The target is an FAD-dependent monooxygenase from Mesorhizobium, possibly a single domain of it, and the starting design is a 68-residue minibinder.

Target sequence: MLPDTTEVLIIGAGPTGMALSIVLHRAGVDHVLIDKLAQGLQTSRAGVIHAQTLETLEPLGVTQRLSELALKLQNFAIRDRNRALLKLDFSKLPSKHPYLMMLPQNLTEQVFAERIAALGGVIHRMVEAKAVIQDADGARVTGGREWPRETDIGTLCRWCRRHEQPGAQVDRHRVRRRGL

Starting design: EELEVETDEDWDELAELIAEAFEASGLPPSPENIEAHVEAIRSLAGGPVYPYLEDGNLSLEIVHDDDQ

Computed backbone of the complex, before any changes:
């Protein structure tokens, strides 16, 4: 059940959106995480997690579980049919994780979703943000079938697309909470 | 000498190598985890896959296909 108001709305429950939700949970920030899909990725597309990314993820409390599920590669190469185009040797990397972690994206999403559940969070599936209307008092977001009424956003609306990193194209709205 | 993964039977051999890599790391594999890894590698590759396991360390070469 979606609340009528929240401080932060995260649109998209891919790994980036779920990572943000974990951060907000641990910081005690009121937020809502929605995704238009009925469930996470169902395909086993390969995801690569570099050592620097693992180090960044350690504070989220997901690295042990990711390490348990990931295939750890000492060497990874990409080749043309005739010759190698790229060869990576991770055995000498000065890191706690001297390997390339390869993990199907659906399993990566499972780990993040499990962590959110362990923190008492909820991912609101089949909820699509259709419009964001901003005014002096805050923002209102209207959605589809599972979100039939407006939800007021007090602080921030963050768009976390499933197929893209939320880098320079992140749609952000700073809003104020109504009535408090 | 070198395993080349192309046929359905070759993918079963890859699954066995992945299971061995997990056993070497001390983590018990689940059939679901093995299958997910095989499918992920299969979808990543644009052609044959060349896995090898040395001293419990798995390495992977993939053929890059020009993407669409």
């Amino acid at each position: 059940m979606l609340p009528d108001t929240t401080e932060v709305l995260i649109i998209g429950a891919g790994p980036t959106g779920m990572a943000l939700s974990i951060v907000l949970h641990r910081a005690g920030v009121d937020h809502v995480l929605i995704d238009k899909l009925a469930q996470g990725l169902q395909t086993s597309r390969a995801g690569v997690i570099h050592a620097q990314t693992l180090e960044t993820l350690e504070p989220l409390g997901v690295t042990q579980r990711l390490s348990e599920l990931a295939l750890k590669l000492q060497n990874f190469a990409i080749r043309d049919r005739n010759r190698a185009l790229l060869k990576l040797d991770f055995s000498k990397l000065p890191s706690k994780h001297p390997y390339l972690m390869m993990l199907p994206q659906n399993l990566t999403e499972q780990v993040f979703a499990e962590r959110i559940a362990a923190l008492g969070g909820v991912i609101h599936r089949m909820v699509e943000a259709k419009a964001v209307i901003q005014d002096a008092d805050g923002a209102r977001v209207t959605g589809g079938r599972e979100w039939p009424r407006e939800t007021d956003i007090g602080t921030l609306c963050r768009w976390c697309r499933r197929h893209e990193q939320p880098g320079a194209q992140v749609d952000r709205h700073r809003v104020r909470r109504r009535g408090l | 000498e070198e395993l080349e993964v192309e046929t359905d039977e070759d993918w079963d051999e890859l699954a066995e190598l992945i299971a061995e890599a997990f056993e070497a790391s001390g983590l018990p594999p689940s059939p679901e985890n093995i299958e997910a890894h095989v499918e992920a590698i299969r979808s990543l590759a644009g052609g044959p896959v060349y896995p090898y396991l040395e001293d419990g360390n798995l390495s992977l070469e993939i053929v890059h296909d020009d993407d669409q």

All structures and binding effects described here are computed, not measured.

The binder's second strand pairs with the target through backbone hydrogen bonds to Q74, N75, A77 and R79, and binder E61 forms a salt bridge with target R79. From the first helix, I18 and F22 rest against target L71. In the second helix, H37 hydrogen-bonds to the backbone of target L69, and A40 lies against target S44, A46 and P104. Every mutation below is in the binder.

## Variant 1: the loop and second helix

What happens when L27S, N33V and H37N are made together? The variant outperforms the starting design in silico and becomes the working design.

S27 still touches target E68, while V33 rests on target L69, which the asparagine only grazed, a plausible nonpolar gain. N37 keeps the hydrogen bond to that leucine's backbone but gives up target A70 and L103. Elsewhere, binder I41 and L44 reach target L71 and M102 respectively, while A36 loses target L107 and A40 loses target S44. No single mutation can be credited.

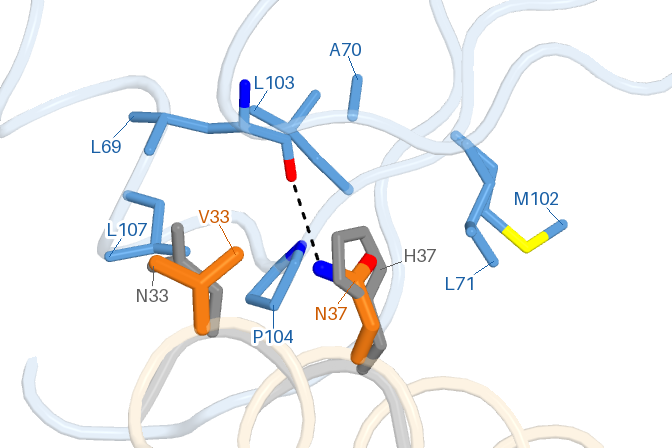
H37N and N33V near target L69, L71 and P104, with old side chains gray, new ones orange and target residues blue. Each close-up shows one of several predicted models, with close polar atoms joined by dashes; only those that persist from model to model count as bonds in the text.

## Variant 2: positions 22, 37 and 62

How does the working design respond to F22Y, N37V and I62N? It is expected to become a far weaker binder, so the mutations are dropped.

The complex cannot be modelled reliably, leaving only the old contacts as clues. Valine cannot make N37's side-chain hydrogen bond to target L69. The other mutations bring polar groups to where F22 meets target L71 and I62 meets target F76 and I78. Any of these could be costly.

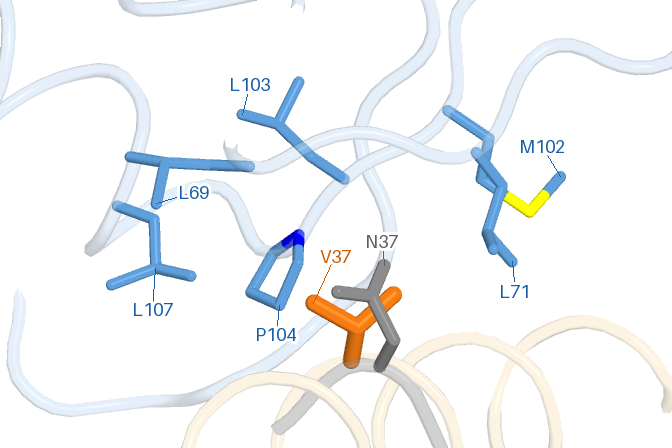
N37V laid onto the earlier design's pose, near target L69, L71 and P104.

## Variant 3: position 18

What does I18F do alone? It is predicted to improve binding and joins the working design.

Both side chains touch target L71, so the contacts alone do not explain the gain. The larger ring may cover that leucine more fully.

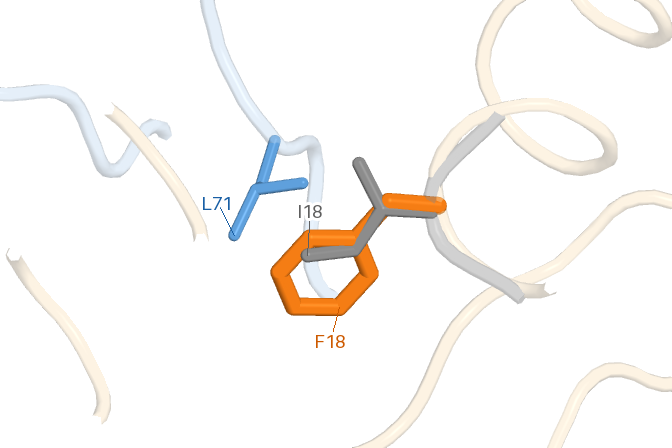
I18F beside target L71.

## Variant 4: positions 27, 36 and 62

Where do S27I, A36V and I62Y leave the design? The variant scores far below the working design and is discarded.

No dependable placement emerges. S27 sat against the charged target E68, A36 only brushed target P104 and L107, and I62 lay against target F76 and I78. All the replacements are bulkier, so crowding is possible, but its source is unknown.

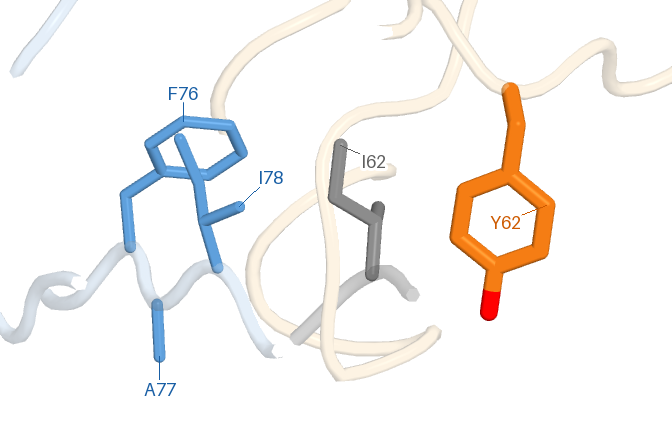
I62Y laid onto the earlier design's pose, beside target F76, A77 and I78.

## Variant 5: positions 25 and 64

What is the effect of S25R with H64M? The pair is expected to help, and both are carried forward.

S25 scarcely reached target K72. R25 lies along it and hydrogen-bonds to the backbone of target S67 and A70, which may outweigh the nearby like charge. M64 keeps the backbone bond to target R79 and adds contact with target I78, which I62 loses. Binder L60 also loses target F76, while I41 gains target M102. Either mutation, or both, could supply the benefit.

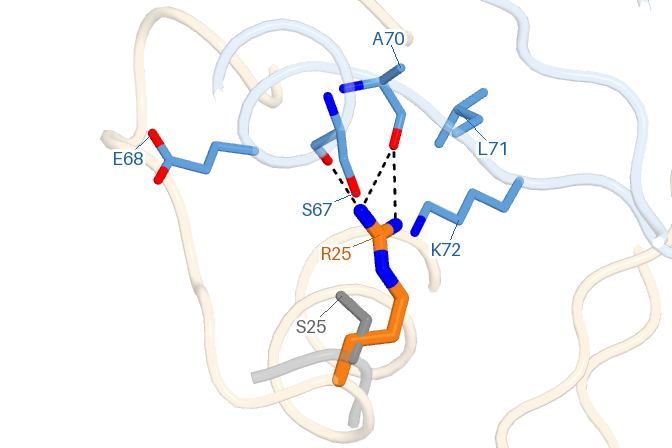
S25R beside target S67, A70 and K72.

## Variant 6: positions 40, 41 and 58

How do A40S, I41L and L58I fare together? They are predicted to impair binding severely and are not kept.

S40 retains alanine's contacts with target A46 and P104. However, L41 and I58 both lose target L71, and L41 hardly reaches target M102. I58 gains a backbone bond to target K72, while binder S59 loses its bond to the backbone of target N75. Uncovering target L71 may be the cost, suggesting that even isomers can fit differently.

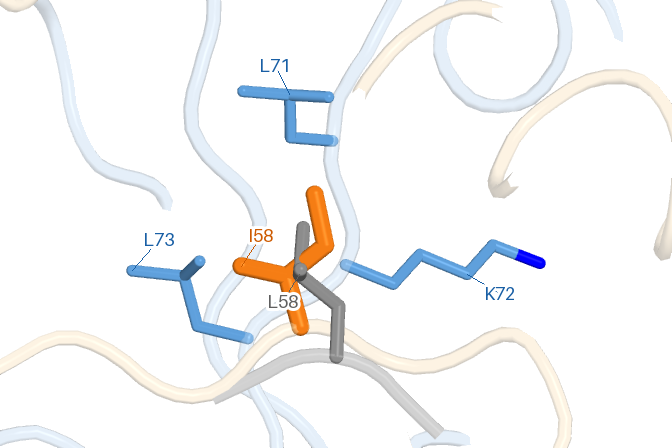
L58I near target L71, K72 and L73.

## Variant 7: positions 40 and 62

What follows from A40K plus I62L? The variant underperforms in silico by a wide margin, and the working design stands.

Its position on the target is uncertain. A long, charged lysine may not fit where A40 met target A46 and P104, and leucine changes the shape presented to target F76. Their effects cannot be separated.

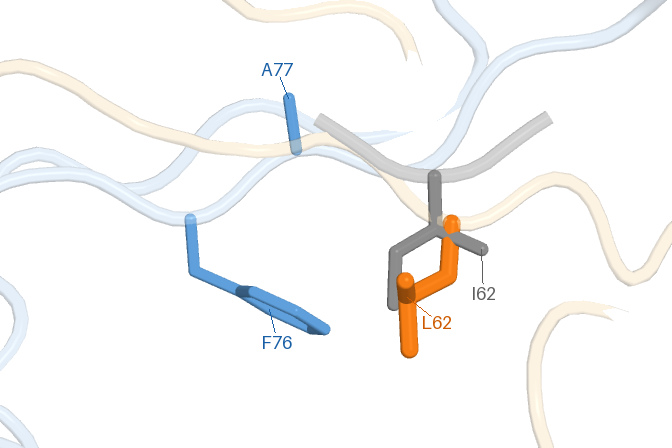
I62L laid onto the earlier design's pose, beside target F76 and A77.

## Variant 8: positions 40, 58 and 61

What about A40E, L58Q and E61G? A much weaker binder is expected, and the set is rejected.

There is no trustworthy model of the complex. The mutations put a charge where A40 met target A46 and P104, and a polar amide where L58 met target L71 and L73. Glycine removes the salt bridge to target R79 and may also loosen the strand.

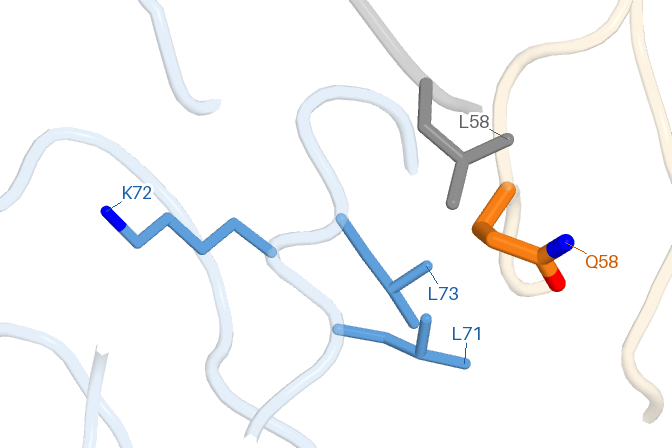
L58Q near target L71, K72 and L73.

## Variant 9: positions 18 and 22

How does pairing F18Y with F22L turn out? It scores far below the working design and is left behind.

The binder finds no convincing placement. Both phenylalanines touched target L71, so an added hydroxyl at 18 or a lost ring at 22 could disturb that nonpolar patch.

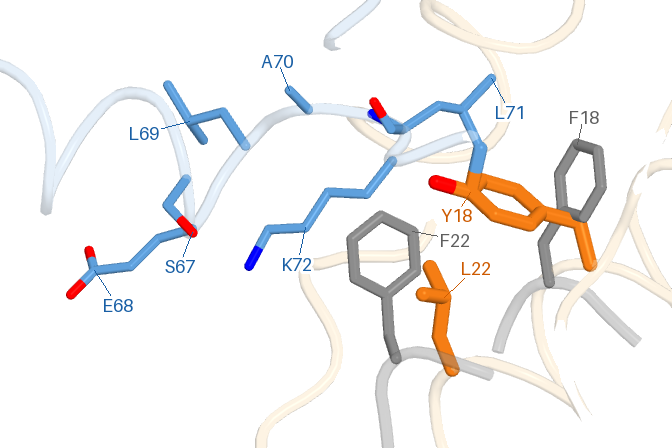
F18Y and F22L near target L69, A70 and L71.

## Variant 10: position 18

What does F18R do by itself? It is expected to hurt greatly, so F18 stays.

The complex again cannot be predicted with confidence. Isoleucine and phenylalanine both gave target L71 a nonpolar partner, and a flexible, charged arginine is probably a poor substitute.

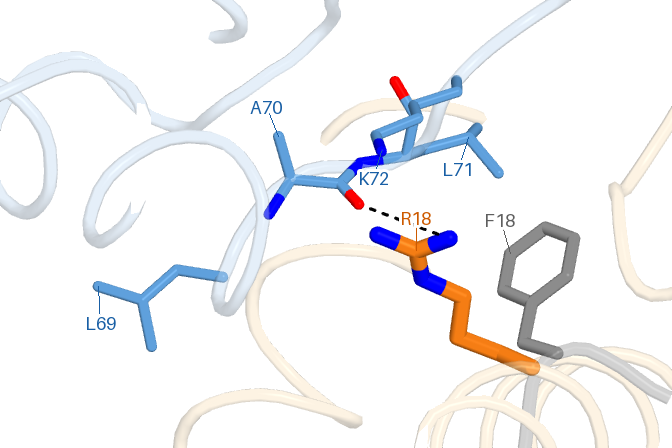
F18R near target L71 and K72.

## Variant 11: positions 58 and 61

What comes of L58F and E61K? Binding is predicted to be heavily impaired, and neither is adopted.

F58 keeps target L73 and the backbone bond to target Q74 but loses target L71. K61 replaces the salt bridge to target R79 with a like-charge pairing, and binder D66 now sits near the similarly negative target D80. Lost packing and repulsion may both contribute.

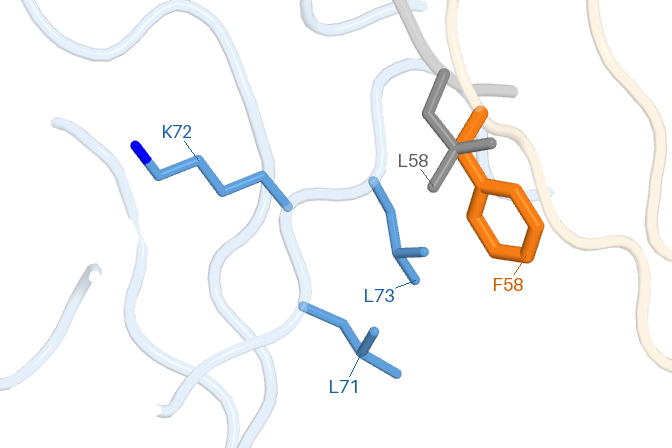
L58F near target L71, K72 and L73.

## Variant 12: positions 60 and 62

How do L60Y and I62L compare with the working design? They strongly underperform it in silico and are set aside.

No reliable arrangement is found. L60 and I62 touched target L73 and F76 respectively, and both made backbone bonds to the target strand. Reshaping their side chains may upset that pairing.

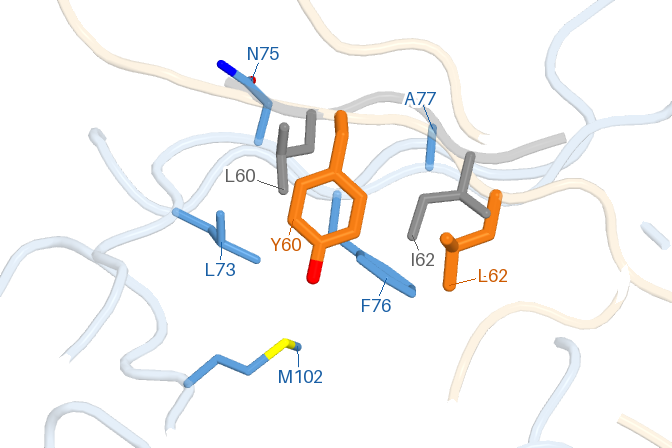
L60Y and I62L near target L73, F76 and A77.

## Variant 13: position 40

What is the result of A40Y alone? The variant is expected to be a far weaker binder, so A40 remains.

Y40 keeps target A46 but trades target P104 for M102, and binder S59 loses its bond to the backbone of target N75. The ring may be too large for alanine's niche. Serine, lysine and glutamate also appeared only in low-scoring variants, consistent with a small, nonpolar site.

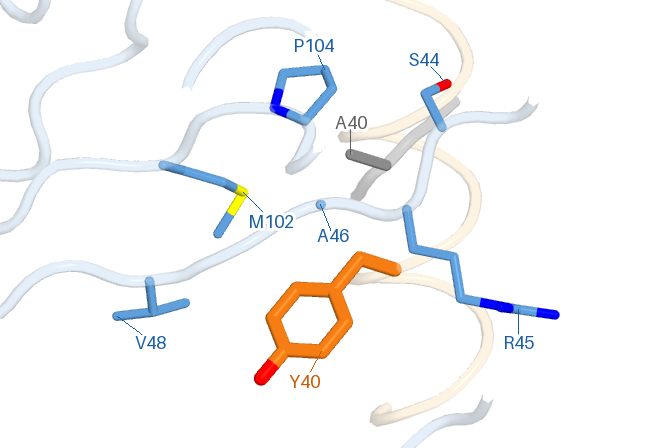
A40Y near target A46, M102 and P104.

## Variant 14: positions 22, 29 and 61

What do F22I, P29F and E61V bring? Together they score far below the working design, which is unchanged.

The binding geometry is unresolved. The variant removes the ring against target L69, A70 and L71, the salt bridge to target R79, and a proline that only skimmed target E68 but may have shaped the binder's loop. Any could matter.

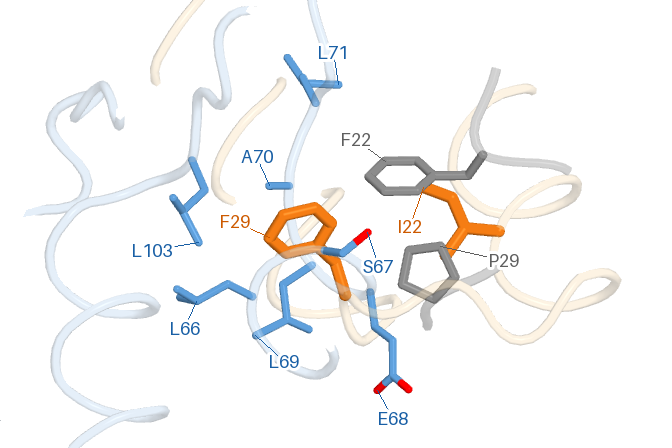
F22I and P29F laid onto the earlier design's pose, near target E68, L69 and L71.

## Variant 15: position 22

What does F22L do on its own? It is predicted to impair binding sharply and is not retained.

L22 touches target L71 but no longer reaches target L69 or A70. Binder I41 loses target L71 and S59 loses its bond to the backbone of target N75, although L60 regains target F76. The ring's breadth probably matters. Since F22L is enough for a large drop, variant 9 reveals little about F18Y.

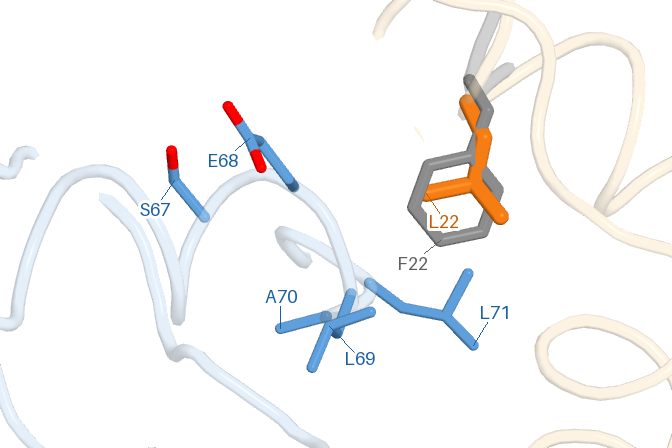
F22L beside target L69, A70 and L71.

## What this target wants

The best design is variant 5, carrying L27S, N33V, H37N, I18F, S25R and H64M. It far outperforms the start in silico, with a confidently modelled interface.

Final design: EELEVETDEDWDELAELFAEAFEARGSPPSPEVIEANVEAIRSLAGGPVYPYLEDGNLSLEIVMDDDQ

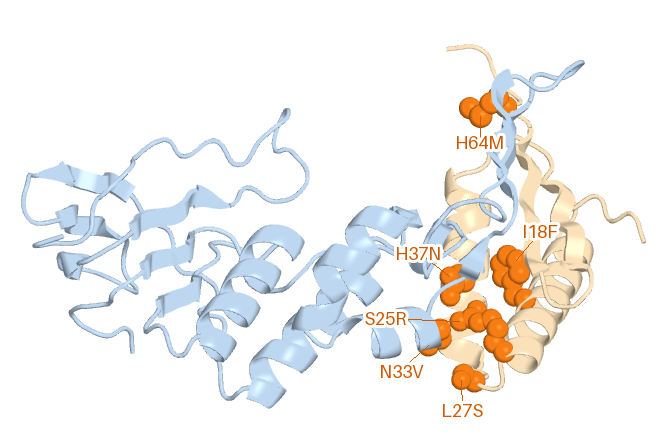
The final complex, with the target pale blue, the binder pale orange and side chains that differ from the start as orange spheres.

The predictions favor a nonpolar cluster around target L71, built from binder F18, F22, I41 and L58, alongside a small alanine at 40 facing target A46 and P104. Single mutations support phenylalanine at 18 and 22 and alanine at 40 most directly.

They also favor keeping the strand paired with target Q74 to R79, with aliphatic L58, L60 and I62, and acidic E61 opposite target R79. Binder R25 and N37 supply hydrogen bonds to the target backbone, while V33 and M64 add nonpolar contacts with target L69 and I78. These preferences rest on combined mutations and are less certain.

The predictions argue against arginine at 18, a smaller side chain at 22 and bulk at 40, and more tentatively against reshaping 58 or 62 or removing the negative charge at 61.